The target is a bacterial protein with an iron-sulfur (FeS) cluster biogenesis domain. The site spans several strands, one face of a helix and the neighboring loops, and the starting binder was a 71-residue miniprotein.

Target sequence: MDIQIKSSRSVLATDSAVKKLVELKAEESNEDSFLRMGVKPGGCSGLSYEMFFDTERLQNDVFESYDGVDIGIDSQSLEHIKGSTLDYKEGLMETGFSIDNPNATRTCGCGDSFS

Starting binder: SNYFTFKLAPNHYIIMFRRELERLGRRLIEEARRGNKREVLRFARRMFNGAKSEEGRRFMRRVIRRVEAIQ

A model of the two together, with the target as the first chain:
Amino acid sequence: MDIQIKSSRSVLATDSAVKKLVELKAEESNEDSFLRMGVKPGGCSGLSYEMFFDTERLQNDVFESYDGVDIGIDSQSLEHIKGSTLDYKEGLMETGFSIDNPNATRTCGCGDSFS
Amino acid sequence: SNYFTFKLAPNHYIIMFRRELERLGRRLIEEARRGNKREVLRFARRMFNGAKSEEGRRFMRRVIRRVEAIQ
Repeated sequence: MDIQIKSSRSVLATDSAVKKLVELKAEESNEDSFLRMGVKPGGCSGLSYEMFFDTERLQNDVFESYDGVDIGIDSQSLEHIKGSTLDYKEGLMETGFSIDNPNATRTCGCGDSFS
Repeated sequence: SNYFTFKLAPNHYIIMFRRELERLGRRLIEEARRGNKREVLRFARRMFNGAKSEEGRRFMRRVIRRVEAIQ
């Protein structure tokens, strides 16, 4: 059998992403807050990412725990996001989260969505 | 919630709380004053075009206007 041991995590977050999320979470007033990652219908051809801090944990959510922050994914979004890596880059004009999503096989002509 | 999202590319997002966005705006203006006006405008316009909220878009428009006014 040629199956390597894989992380059981639905999404991977690099150390830099986790550190940044912990910093962002510190500005939330609720210790129960977590980063929700999901997709919603958007654009002419498919789905648009969303990420926000949330406090409501739903029964079918999948959670990944890191030191200081959780990432939660709703059940409808999971098939679209599973296997993605969340990274964070620094630099004044390079700042931000990047998402490497192996499920994203095309984008629409507008550049705002994937499928 | 008081955070803002900007889509710069299909796989590149900026997500910031208001305090961080305000700091970014000040740093962009300072960078433009140091002579990097063209690159700052290009970046700020990408953020403006990718803003996921009207408030975020309006903030970046104000940053762009201030950078454009630099001598």

Every structure and outcome here was computed, and none has been tested in the lab. Each mutant was built from and compared with the template, meaning the best design up to that point.

The substitution I14->S, in the binder's second strand, ranked worse. Isoleucine had rested against target T95, whereas serine hydrogen-bonded to that residue's backbone. The binder shifted and lost the backbone hydrogen bond between its Y13 and target F97, suggesting that the nonpolar contact helped keep the strand aligned.

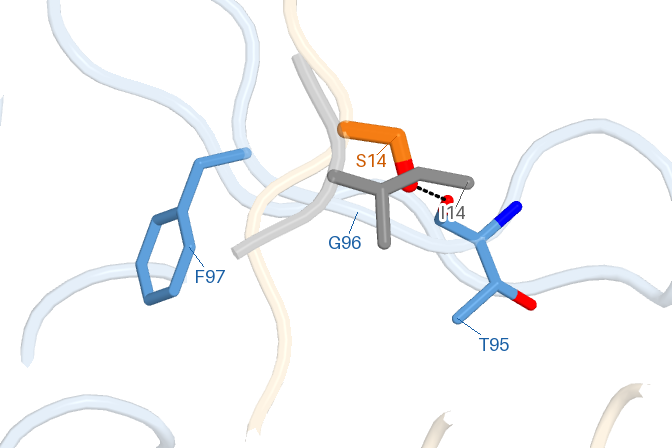
Binder I14->S, with the old side chain in gray, the new one in orange and target T95, G96 and F97 in blue. The close-ups each come from a single predicted structure, whose polar contacts are dashed; the description keeps to bonds found in a majority of the models.

In the binder's N-terminal loop, Y3->V gave a predicted loss. Tyrosine had only grazed target F52 and F53, and valine settled against M51. The binder moved, however: its I15 now paired with the backbone of target F97, and its N11 lost the backbone bond to target I99.

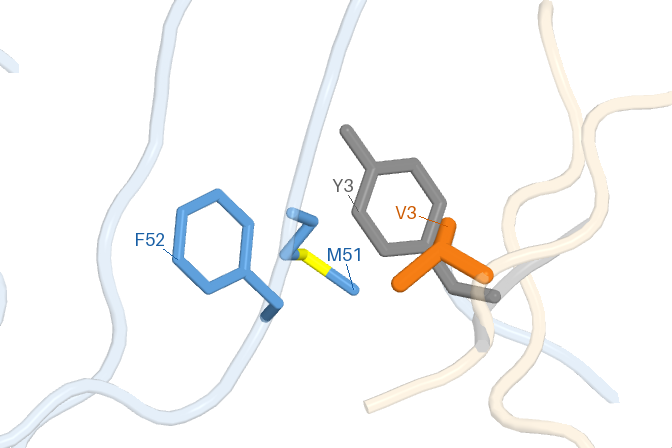
Binder Y3->V near target M51 and F52, with the old binder laid onto the new pose.

M16->R, in the second strand, was predicted to weaken binding. Methionine had scarcely reached target T95. Arginine hydrogen-bonded to target Y88 and T95 but brought its positive charge close to K20, a repulsion that may have outweighed the new bonds.

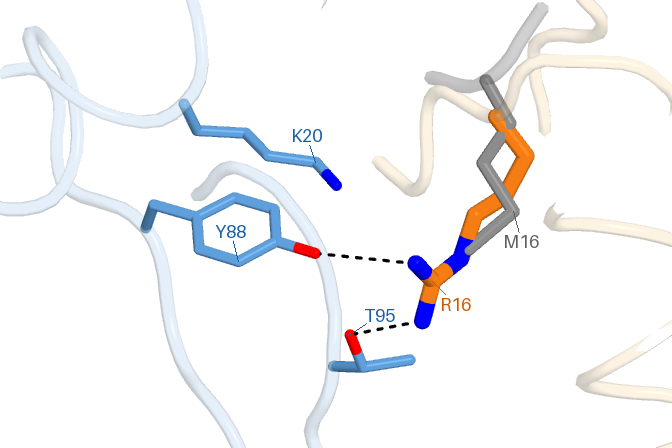
Binder M16->R with target K20, Y88 and T95.

The calculation disfavored Y3->I. Isoleucine replaced tyrosine's glancing contacts with packing against target M51 and F52, so the contacts do not explain the loss.

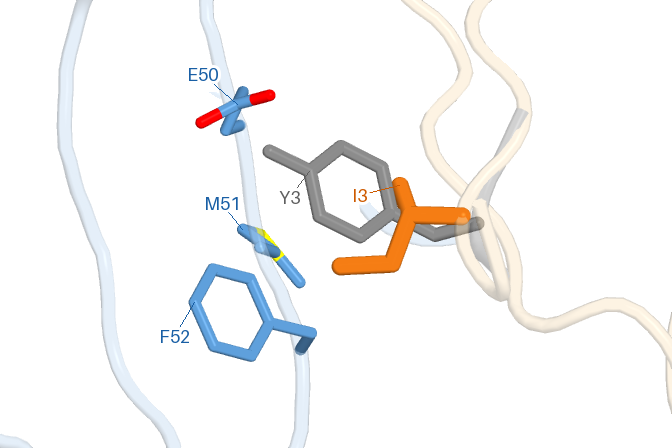
Binder Y3->I near target E50, M51 and F52, with the old binder laid onto the new pose.

With N11->F, in the loop between the binder's strands, predicted binding was essentially unchanged. Phenylalanine kept asparagine's packing and backbone bond with target I99 and also reached Y49, A104, T107 and F114. The added surface brought no clear benefit, and the starting design remained the template.

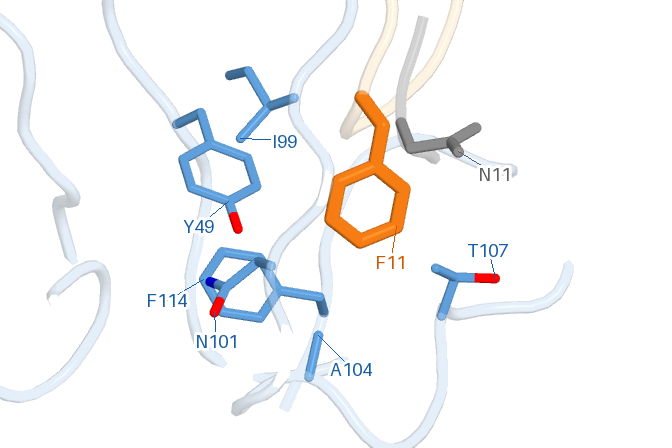
Binder N11->F among target Y49, I99, A104, T107 and F114.

A mutant combining E20->L, R27->V and E39->W in the binder's helices ranked far worse. The original residues had, respectively, formed a salt bridge with target K20 and leaned on L92 and M93. The mutant could not be placed reliably on the target, and no single substitution can be blamed.

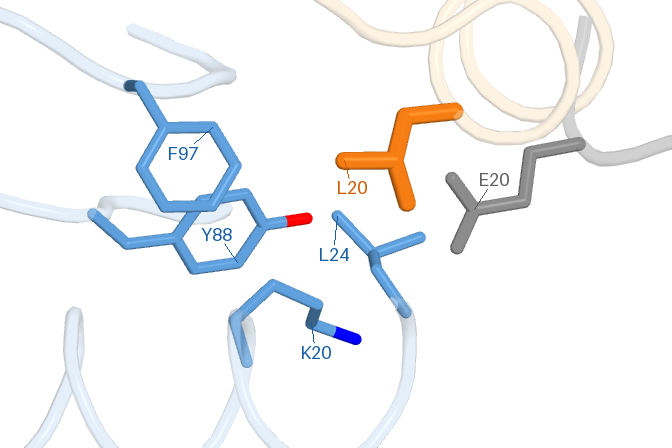
Binder E20->L with target K20, L24, Y88 and F97.

N11->I reduced predicted binding. Isoleucine left target I99 for A104 and T105, and the binder shifted, breaking the backbone bond between its Y13 and target F97. Since phenylalanine was tolerated here, the trouble may be isoleucine's branching next to the backbone, which often suits tight turns poorly.

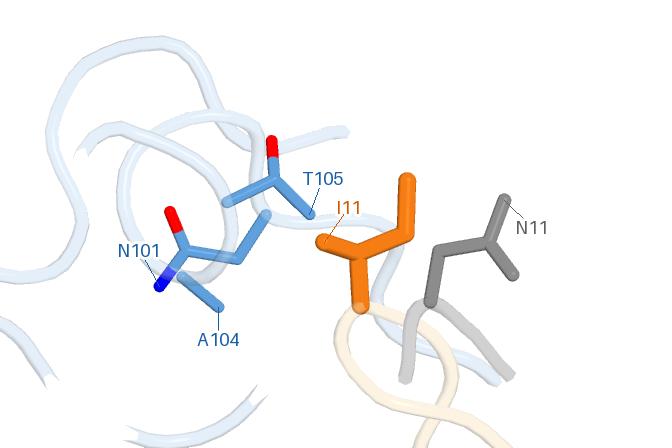
Binder N11->I near target N101, A104 and T105, with the old binder laid onto the new pose.

Together, K7->Q, E20->G and V40->E produced a large predicted loss. In the template, binder K7 and E20 formed salt bridges with target D112 and K20, while binder V40 touched target M93. No dependable binding arrangement emerged for the mutant. Lost charge pairs, a glycine within a helix and a charge at a nonpolar contact could all have contributed.

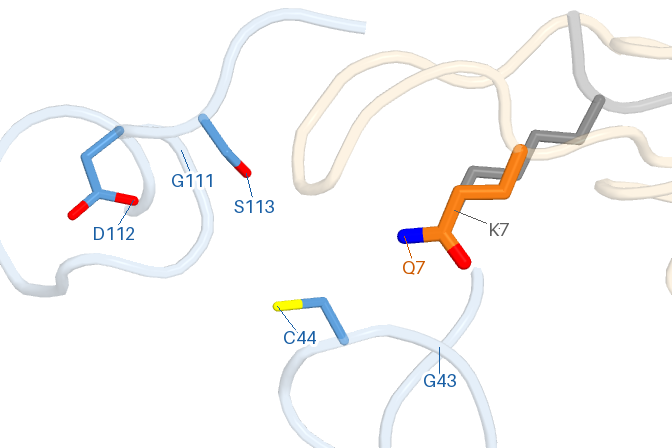
Binder K7->Q with target G111, D112 and S113.

F17->S, in the loop after the second strand, ranked far better. Phenylalanine had lain against target L24 and E27, and serine kept the E27 contact while adding a hydrogen bond to it. Elsewhere, binder Y3 and N11 gained hydrogen bonds to the backbones of target L24 and I99, and binder I15 reached target F53. A small polar residue probably suited the glutamate and let its neighbors settle closer. This mutant became the template.

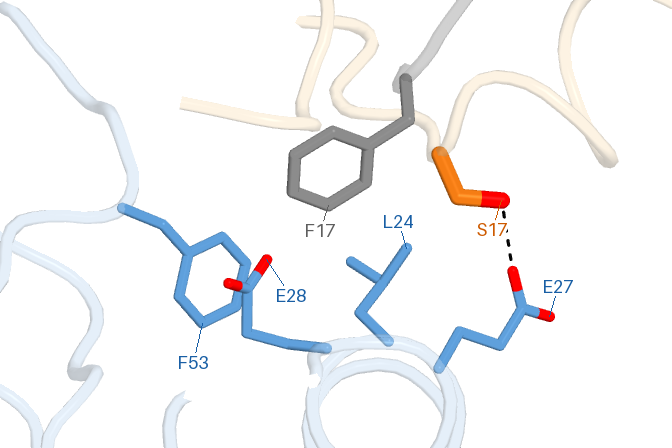
Binder F17->S beside target L24, E27, E28 and F53.

The combination of I15->R, R27->M and F43->I was strongly disfavored by the calculation. Binder I15 had sat among target L24, M51, F53 and F97, while binder R27 and F43 met target L92 and M93. The mutant's position on the target was uncertain. A charge in that hydrophobic patch is a plausible cause, although it was not tested alone here.

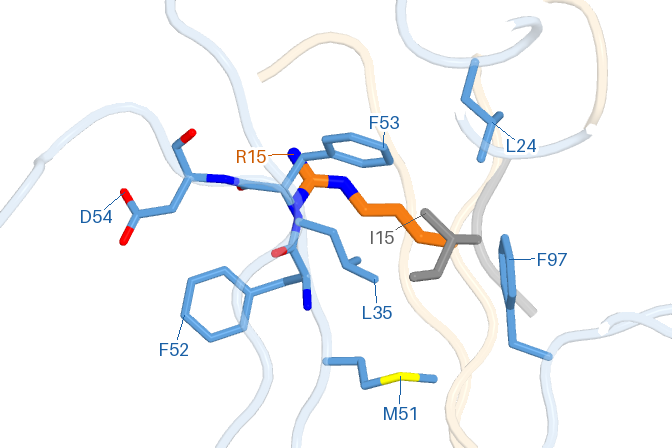
Binder I15->R among target L24, M51, F53 and F97, with the mutant laid onto the earlier design's pose.

Y13->W, in the second strand, ranked about level with the template. Tryptophan kept the packing against target Y49 and M51 and the backbone bond to F97. It added contact with target E50 but gave up tyrosine's hydrogen bond to the Y49 backbone, and it was not carried forward.

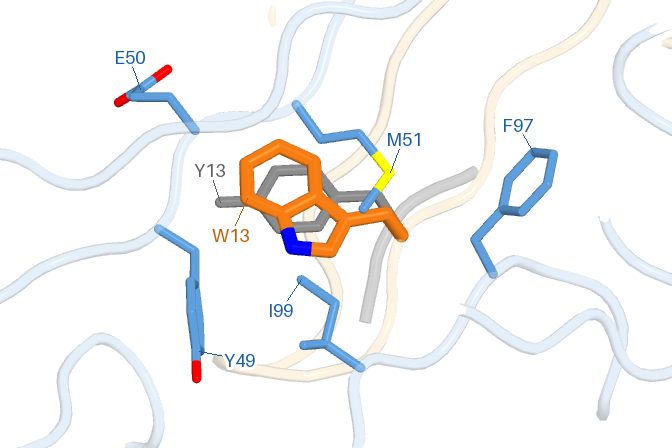
Binder Y13->W with target Y49, E50, M51 and F97.

In the first strand, A9->R made no real difference to predicted binding. Alanine had no consistent partner, and arginine only brushed target G111, as might be expected at the rim of an interface. The template kept its alanine.

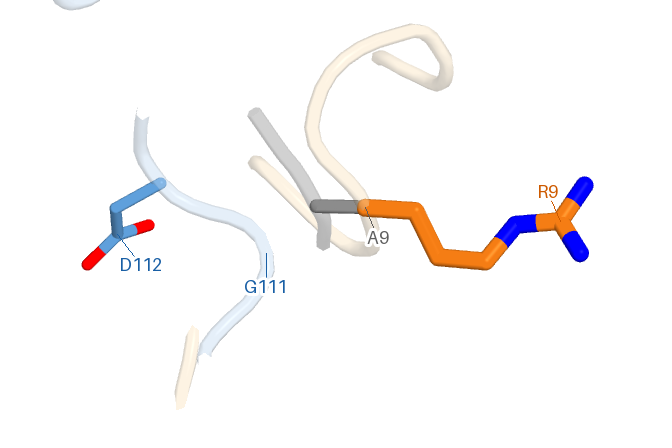
Binder A9->R near target G111 and D112.

Y13->R brought neither a predicted gain nor a loss and was set aside. Arginine lost the ring's packing against target Y49 and M51 but preserved the hydrogen bonds to the backbones of Y49 and F97. An aromatic ring therefore seemed dispensable here.

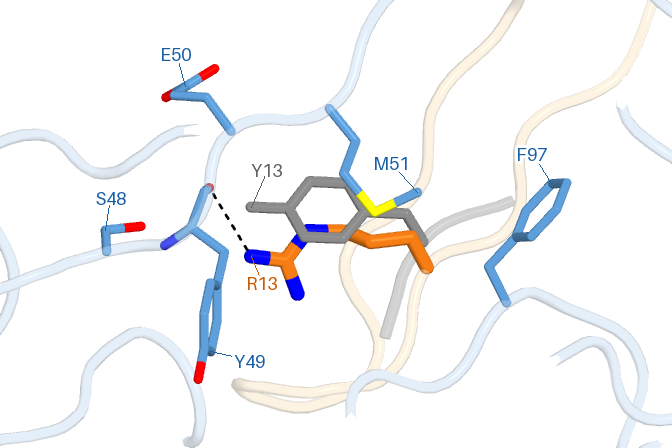
Binder Y13->R with target Y49, M51 and F97.

The loop substitution P10->K left the ranking much as it was. Proline had rested on target D112, while lysine merely skimmed L47, Y49 and D112. A new hydrogen bond between binder N2 and target E28 may have offset the looser contact. The template did not change.

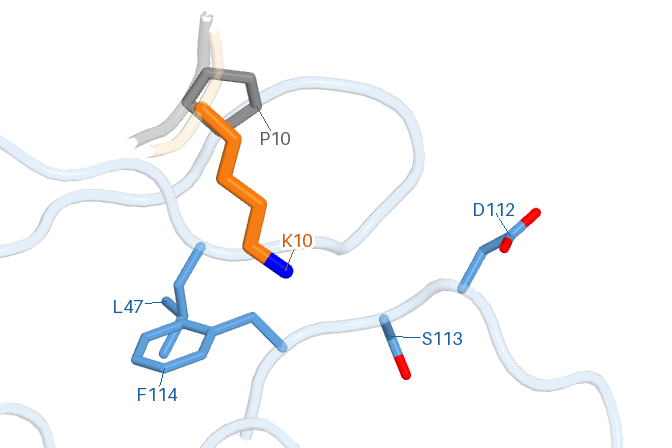
Binder P10->K near target L47, D112, S113 and F114.

With I15->E, predicted binding was sharply reduced. Isoleucine had engaged target L24, M51, F53 and F97, but glutamate held on to F97 alone. Burying a carboxylate is costly, and this single substitution supports the idea that binder position 15 needs a nonpolar side chain.

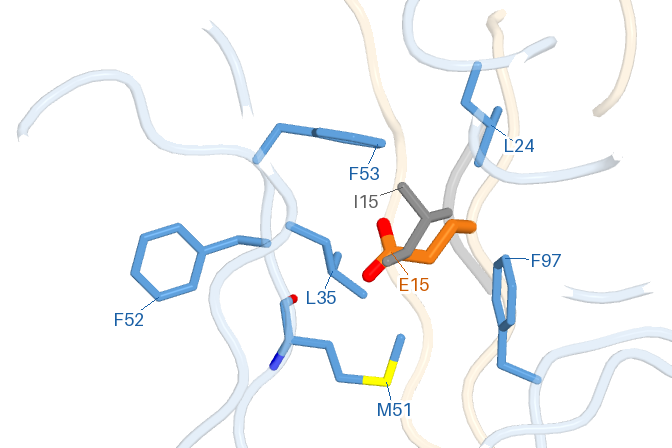
Binder I15->E among target L24, M51, F53 and F97.

Y13->I was predicted to strengthen binding. Isoleucine retained the packing against target Y49 and M51 and the backbone bond to F97. Tyrosine's hydrogen bond to the target Y49 backbone disappeared, but binder K7 formed one instead. Compared with tyrosine, tryptophan or arginine, a compact, strand-favoring residue may have left more room for that lysine. I13 joined S17 in the template.

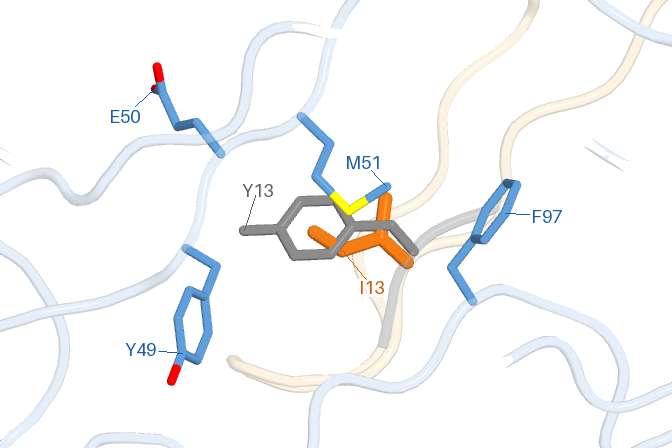
Binder Y13->I with target Y49, E50, M51 and F97.

A mutant carrying Y3->L, T5->I and L24->F gave a predicted gain. Binder L3 lost tyrosine's hydrogen bond to the backbone of target L24, but still lay against target L24, E28 and F53 and added E27. Binder I5 met target F52, where threonine had found no steady partner. In the binder's first helix, F24 turned a light touch on target L92 and T95 into full packing. Binder S1 and N2 also gained hydrogen bonds to target E28. Broader nonpolar contact probably helped, though the credit cannot be divided, and all three substitutions were kept.

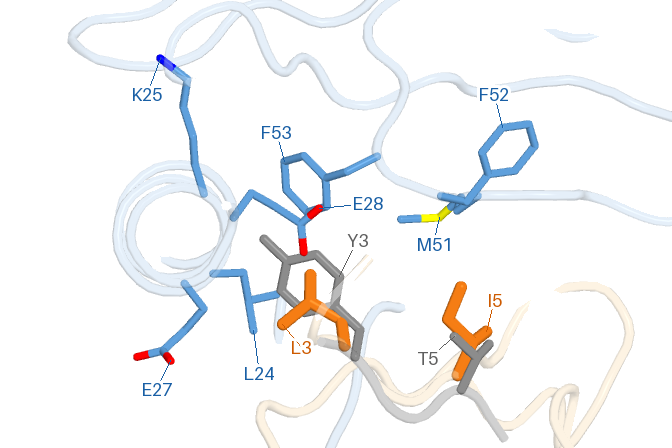
Binder Y3->L and T5->I with target L24, E27, E28, F52 and F53.

That mutant was the best design overall. It carried Y3->L, T5->I, Y13->I, F17->S and L24->F, ranked far better than the starting binder and had a confidently predicted interface.

Final binder: SNLFIFKLAPNHIIIMSRRELERFGRRLIEEARRGNKREVLRFARRMFNGAKSEEGRRFMRRVIRRVEAIQ

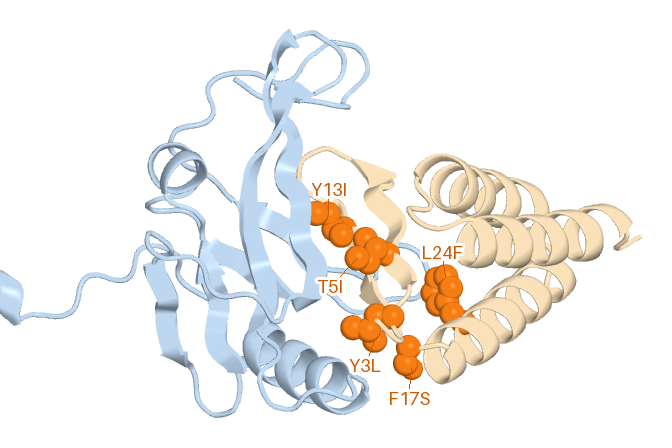
The whole final complex, with the target in pale blue, the binder in pale orange and side chains that differ from the start as orange spheres.

For this target, the predictions favor a binder whose backbone pairs with target I99 and F97, here through positions 11 and 13. Along the second strand, they favor isoleucine at 13 against target Y49 and M51, at 14 against T95, and at 15 in the hydrophobic patch around L24, M51 and F97. Just beyond, at binder position 17, they strongly prefer a small polar serine to phenylalanine beside target E27.

Around that core, the calculation favored nonpolar residues at binder positions 3, 5 and 24 as a group, covering target F53, F52 and L92. The best design also kept its helices against target L92 and M93, along with salt bridges from binder K7, R19 and E20 to target E50, E27 and K20, though their individual value was not isolated. Binder positions 9 and 10 tolerated the substitutions tried, without benefit. The predictions argue against a charge at binder position 15, an arginine at 16 near target K20, a serine at 14, and side chains that branch next to the backbone at 3 or 11, even when they create new contacts.